# Side-chain choices in a nanobody against isochorismatase

The target was isochorismatase from an Acidimicrobiaceae bacterium.

Target sequence: MFISIDPETKTASIQEPEVLTAFHIESPEHNEDAVASIIGNGAEAAEDAHVWVSIEWITRNVEGEVSSNWREDFSGMVQYATSKGWVNESETHLKAHIKVD

Starting nanobody, numbered sequentially like the target: EVQLVESGGGLVQPGRSLTLSCAASGFTVSDYTMGWYRQAPGKQRELVAAIVGGVINYADSVKGRFTISRDNAKNSIYLQMNSLRPEDTALYYCAAWDLVGILEDGYWGQGTQVTVSS

The two are predicted to dock like this:
């Protein structure tokens, strides 16, 4: 799963939502604050070309596009990410690295 | 020192099976996303299969034919490849990466060649 950023239209879209073995941002824009602003919905810049992405925003955006098992599988991915320190303390945001297209 | 060592590649006829192995050292396989990538000549490297925690993903082209597995006791992952086709011919790489990181910053093996030809 990755978030595709279009800085010209200022839009973000979730791609490959059924692929739960990767989570990153694909963007021509590298600035964490700019990317977080385009995503919106409580996204926040993090260190070293990362952005904190709202878990609620992810689940809302993929609604109707994923299988019935997706929520269970996604919960497993988030649980793993929590054990690695890639989920914030309030468990509302998941960390994603910005990859330049 | 991190190492990933692939083995089990070879020449097989279409419709046959092959099992690839990847032995990891310098880290624990359960602490990473582990996967198999392949690259055919003149093509971009593509994901074949990946495993993280209890989650498994496959490329659409291999679903139902290939199975990834992890053996934590042997610190290894495997790729069972059934019903092999000529288009599966590629150099197969074992890789380890962080779920939220960049694949290019991950660890990579040297690759093992799989050739499917009559």

Every structure and outcome here came from a computed prediction of the interface, not from measurement.

## Trial 1: V100L + I102A

In the binder's CDR3, V100 lay against target W86 and K95 and shared a backbone hydrogen bond with H97, which binder I102 also touched. With V100L + I102A, predicted association was disfavored relative to the parent, here the starting design.

No reliable binding geometry emerged. Leucine branches farther from the backbone than valine and alanine offers little surface, but neither substitution was isolated.

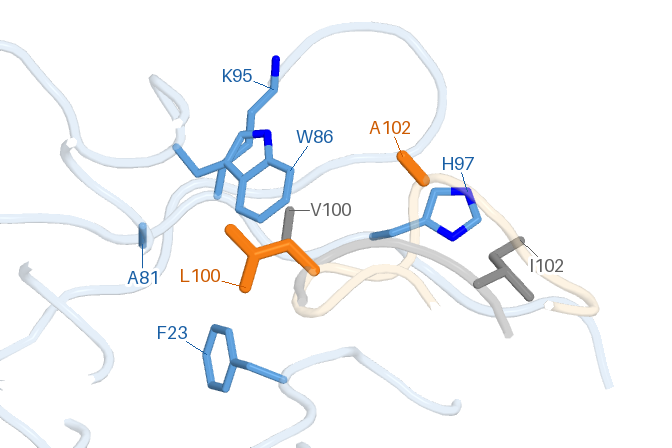
V100→L + I102→A, with old side chains gray, new ones orange, and target residues including W86, K95 and H97 blue. The close-ups each come from a single predicted structure, whose polar contacts are dashed; the text goes by what most predictions agree on, which may be fewer bonds.

## Trial 2: T33→I + D98→F + L99→F

Binder T33 touched target T21, and binder D98 touched target W86. Binder L99 nestled among target T21, A22, M77, Y80 and W86, with a backbone hydrogen bond to F23. The variant was predicted to bind worse.

It could not be placed with confidence. Three larger side chains may have crowded the interface.

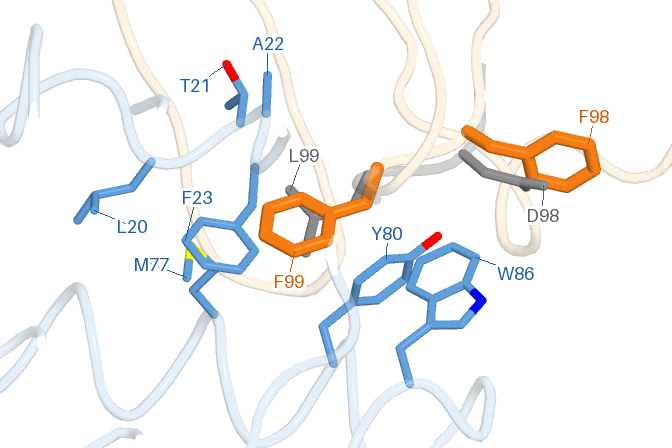
L99→F + D98→F near target T21, M77, Y80 and W86.

## Trial 3: I102→V

Binder I102 rested on target H97. Of parent and variant, neither was the better predicted binder, so the parent stayed.

V102 touched target K99 instead, suggesting that one modest contact had replaced another.

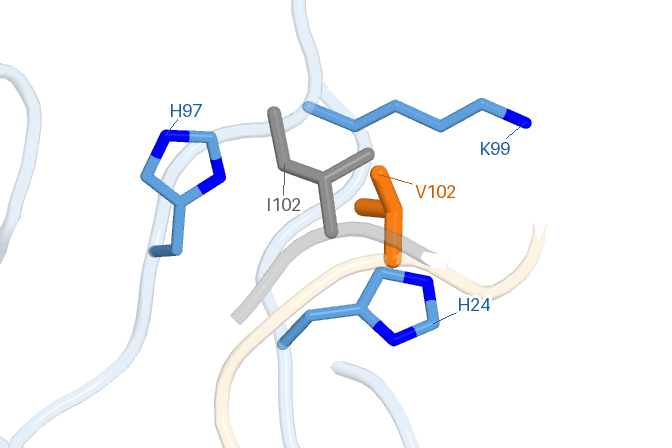
I102→V near target H24, H97 and K99.

## Trial 4: V100→F + E104→W

Binder V100 met target W86 and K95, while binder E104 formed a salt bridge with target K99. Given both substitutions, predicted binding dropped.

No dependable arrangement was found. Tryptophan cannot make that salt bridge, and either new aromatic group may have been too bulky.

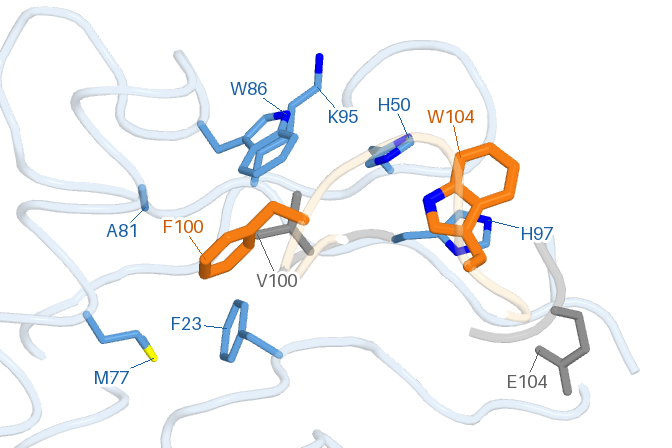
V100→F + E104→W near target W86, K95 and H97.

## Trial 5: L99→V

Binder L99 spanned the target's T21–A22 loop, the helix bearing M77 and Y80, and W86. With valine there, modelled association was less favorable than the parent's.

The complex was uncertain, but this substitution stood alone. Leucine's extra reach was probably needed to fill the largely hydrophobic space between those residues.

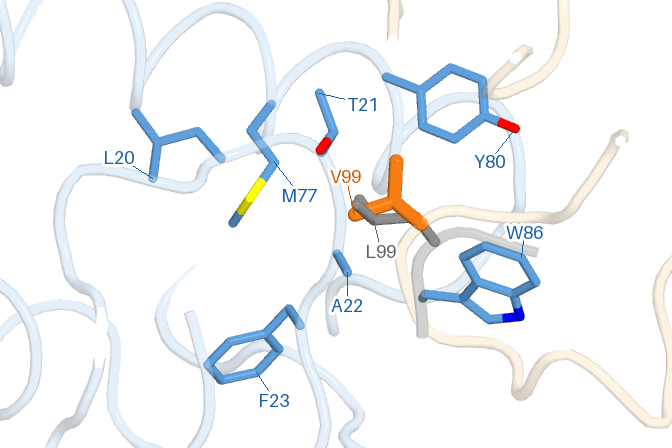
L99→V near target T21, A22, M77, Y80 and W86.

## Trial 6: N57→T + V100→I

In the binder's CDR2, N57 hydrogen-bonded to the target backbone at E18, L20 and T21 and touched V19 and T21. Binder V100 lay against target W86 and K95. The variant was predicted to bind far better and became the parent.

T57 kept only the contact with target V19, while I100 kept valine's partners and the backbone bond to target H97. Those contacts did not explain the gain. Isoleucine may have filled the site more snugly while keeping valine's β-branching, though either substitution could have been responsible.

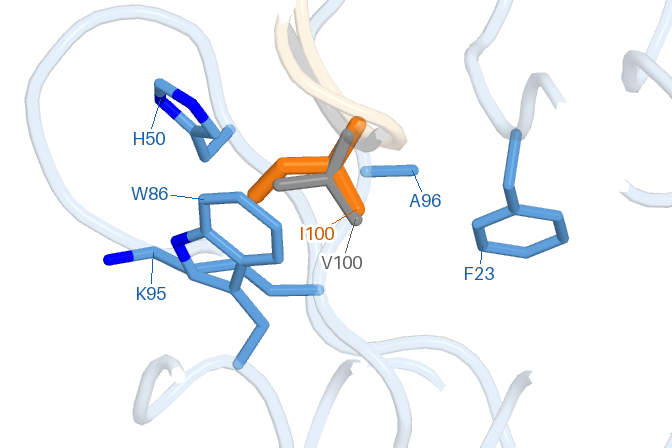
V100→I near target F23, W86 and K95.

## Trial 7: Y32→W

In the binder's CDR1, Y32 only grazed target Y80. Of the two designs, the parent was by far the better predicted binder.

W32 grazed the same residue, so the contacts left the loss unexplained. The larger ring might have disturbed the binder's own loop.

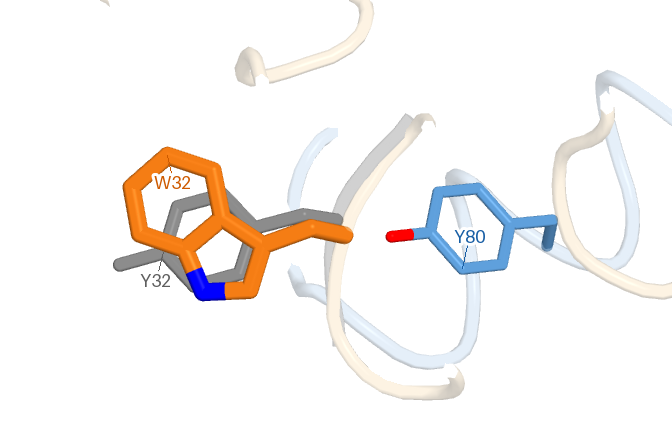
Y32→W near target Y80.

## Trial 8: D31→P + V52→M

The backbone of binder D31 hydrogen-bonded to target Y80 and K84, and binder V52 sat against target T21 and Y80. With these substitutions, computed binding fell sharply.

No trustworthy placement resulted. Proline may have bent CDR1 away from its partners, or methionine may have been too long for its site.

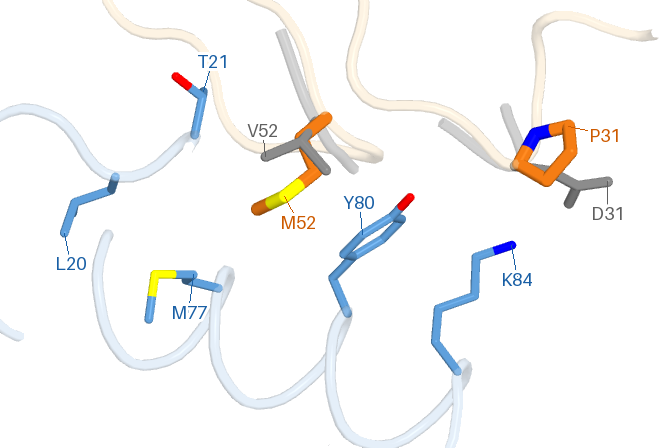
V52→M + D31→P near target T21, Y80 and K84.

## Trial 9: D31→G + Y32→I

Binder D31 held target Y80 and K84 through its backbone, while its neighbour Y32 brushed Y80. For the variant, predicted association was strongly disfavored.

Its contacts could not be assigned. Glycine's flexibility or the loss of tyrosine's ring could have changed the loop shape that positioned those backbone bonds.

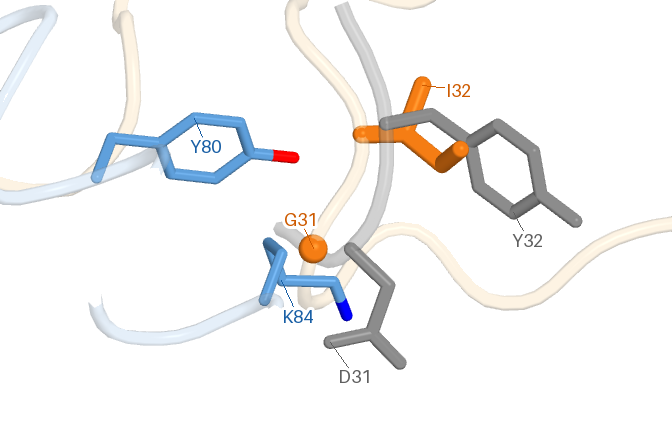
D31→G + Y32→I near target Y80 and K84.

## Trial 10: G53→V + D98→W

Binder G53 scarcely reached target Y80, and binder D98 leaned on target W86. This variant was expected to bind much worse.

Its position on the target was unresolved. Glycine allows turns that valine resists, and tryptophan needs far more room than aspartate, so either could have distorted a loop.

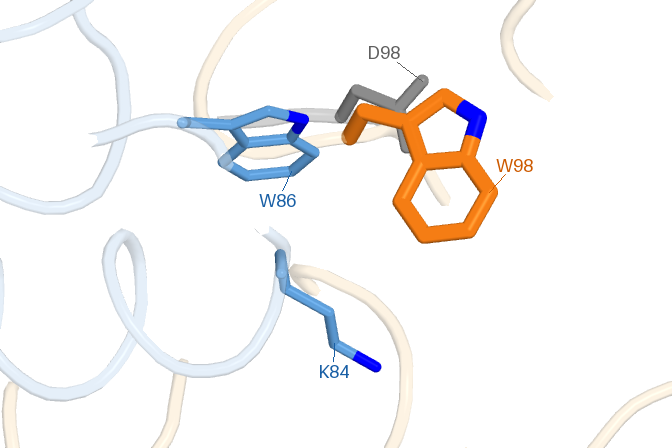
D98→W near target K84 and W86.

## Trial 11: T33→V + A50→I

Binder T33 and A50 both touched target T21. Between parent and variant, the prediction favored the parent by a wide margin.

No convincing complex emerged. Valine is about the size of threonine, so crowding by I50 seemed the likelier cause, although this trial could not separate them.

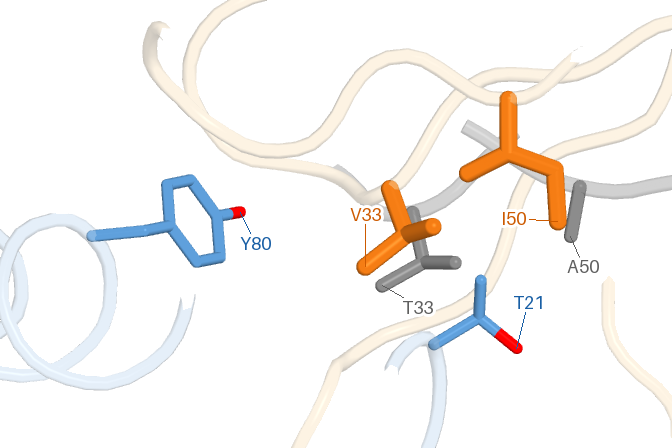
T33→V + A50→I near target T21 and Y80.

## Trial 12: T57→N + D98→E + I100→T

Binder T57 touched target V19, while binder D98 and I100 shared target W86, the latter also meeting K95. Given all three substitutions, predicted binding dropped steeply.

Each position kept its partners, including the backbone bond to target H97, so no lost contact at these sites explained the drop. Polar threonine may have suited the W86 ring less than isoleucine did, but the other substitutions could also have mattered.

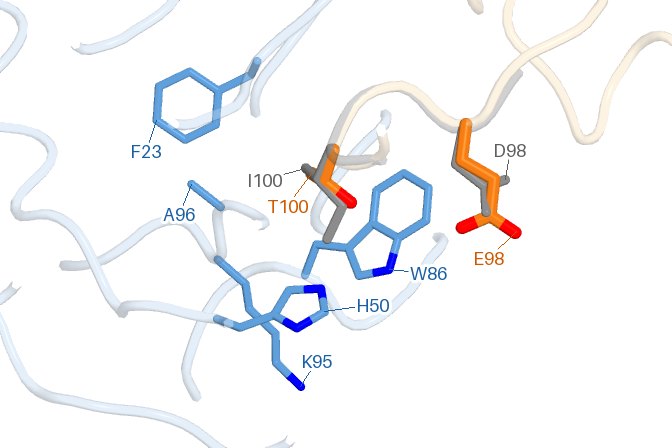
I100→T + D98→E near target F23, W86 and K95.

## Trial 13: I102→K

Binder I102 lay against target H97 and K99. With lysine there, modelled association was heavily disfavored relative to the parent.

The binding geometry was unreliable. Repulsion between the new positive charge and target K99 was a plausible cause.

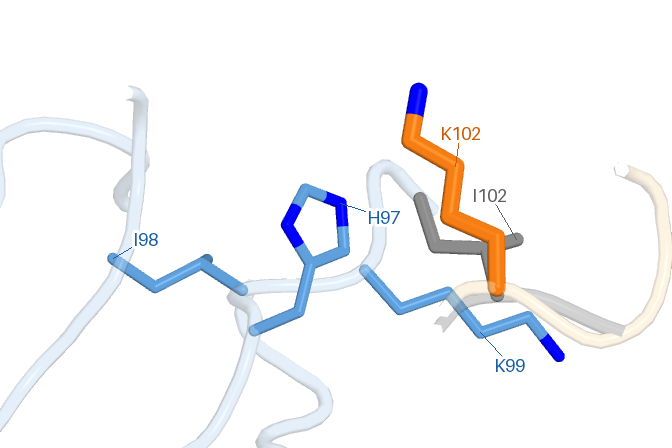
I102→K near target H97, I98 and K99.

## Trial 14: W97→L

Binder W97 hydrogen-bonded to the backbone of target T21. The leucine variant was predicted to bind better and was carried forward.

L97 had no consistent target partner. Binder V55 gained a contact with target M77, while binder D31, D98 and I102 lost theirs with target K84, W86 and K99, respectively. Removing the bulky ring may have let the nanobody settle differently, outweighing the lost interactions.

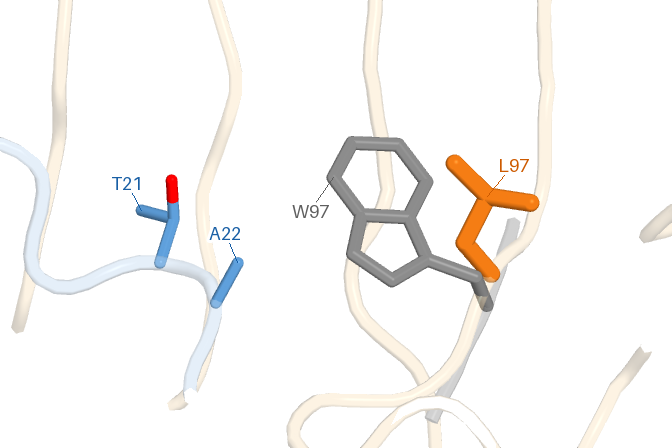
W97→L near target T21 and A22.

## Trial 15: D98→E + I100→V

Binder D98 now had no lasting target contact, whereas I100 still engaged target W86, K95 and H97. Of the two designs, the much better predicted binder was the parent.

The variant could not be docked reliably. Valine may have underfilled the site, but D98→E was also present in trial 12 and remained an equally possible cause.

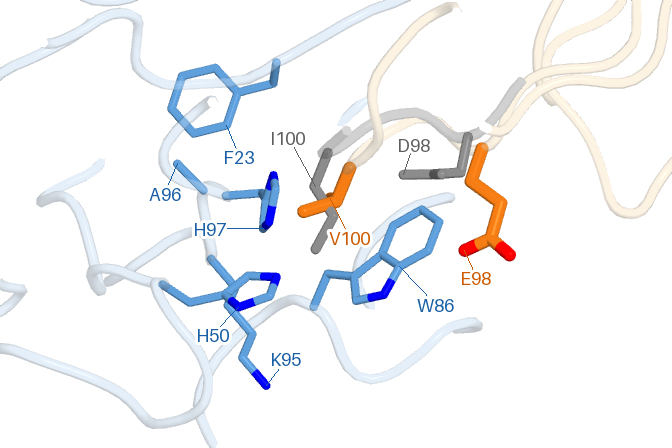
I100→V + D98→E near target W86, K95 and H97.

## Trial 16: T33→V + V55→L

Binder T33 touched target T21 and hydrogen-bonded to its backbone, and binder V55 met target L20, G76 and M77. With both substitutions, predicted binding rose, and the variant became the parent.

V33 still touched target T21 without the hydrogen bond, and L55 reached target L20, D73 and M77. Binder T57 gained a hydrogen bond to target T21, and binder E104 gained a hydrogen bond and packing with target H97. Leucine's reach along the helix may have helped. The tolerance of V33 here also pointed toward I50 as the problem in trial 11.

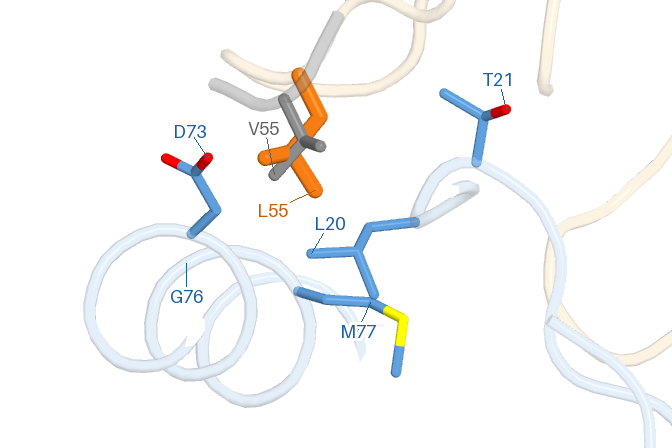
V55→L near target L20, D73, G76 and M77.

## Trial 17: L97→Y + D98→P + I102→S

Binder L97 had no stable target partner, while binder D98 skimmed target W86 and binder I102 rested on it. For the variant, predicted association was favored over the parent's, and all three substitutions were kept.

Y97 hydrogen-bonded to the backbone of target T21 and touched A22. P98 lay against target W86, and S102 against target K99. Binder S30 gained a backbone hydrogen bond to target Y80, and binder D105 replaced E104 in bonding to target H97. Tyrosine may have supplied tryptophan's hydrogen bond with less bulk, and proline may have stiffened CDR3, but their contributions were not separated.

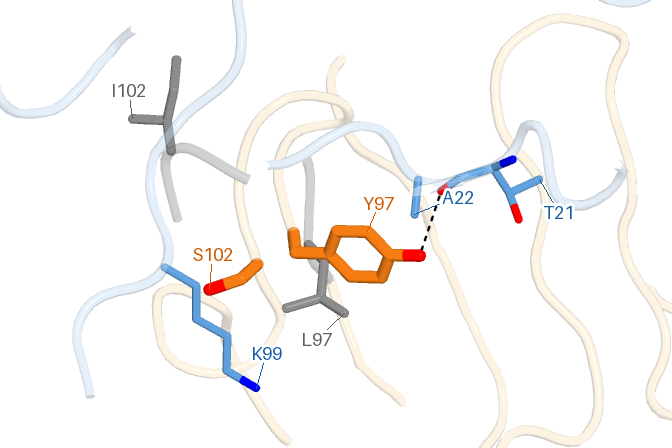
I102→S + L97→Y near target T21, A22 and K99, with the old binder laid onto the new pose.

## The best design and what the target favored

The trial 17 variant was the best overall, with a confidently modelled interface and far better predicted binding than the start. It carried T33→V + V55→L + N57→T + W97→Y + D98→P + V100→I + I102→S.

Final sequence: EVQLVESGGGLVQPGRSLTLSCAASGFTVSDYVMGWYRQAPGKQRELVAAIVGGLITYADSVKGRFTISRDNAKNSIYLQMNSLRPEDTALYYCAAYPLIGSLEDGYWGQGTQVTVSS

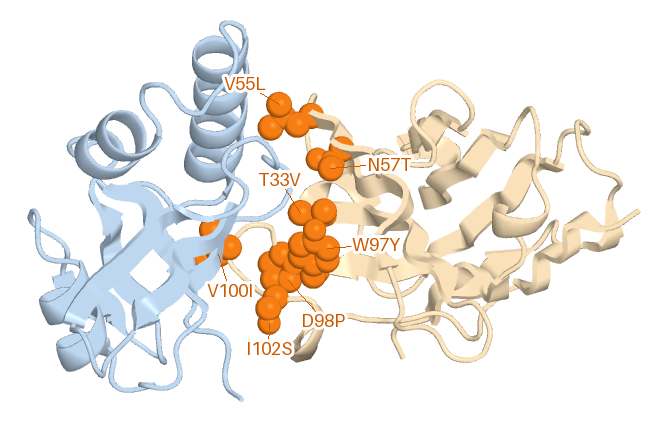
The final complex, with the target pale blue, the binder pale orange, and side chains that differ from the start as orange spheres.

The predictions favored an aliphatic centre in CDR3. Binder L99 and I100 packed around target W86 while their backbones bonded to target F23 and H97. Beside them, the best design had a hydrogen-bonding tyrosine at 97, proline at 98 and a small uncharged residue at 102, though these were favored only as a set.

Along the target's V19–T21 loop and nearby helix, the favored binder had compact side chains at 33, 50, 52 and 57 and a longer hydrophobic one at 55. It retained D31 and Y32 near target Y80, with D31 also forming a salt bridge to target K84.

The clearest things to avoid in the binder, each disfavored alone, were shortening L99 to valine, enlarging Y32 to tryptophan and placing lysine at 102. With less certainty, because they came in combinations, the predictions also disfavored glutamate or aromatics at 98, replacing D31, adding bulk at 50, 52 or 53, and leucine, phenylalanine or threonine at 100.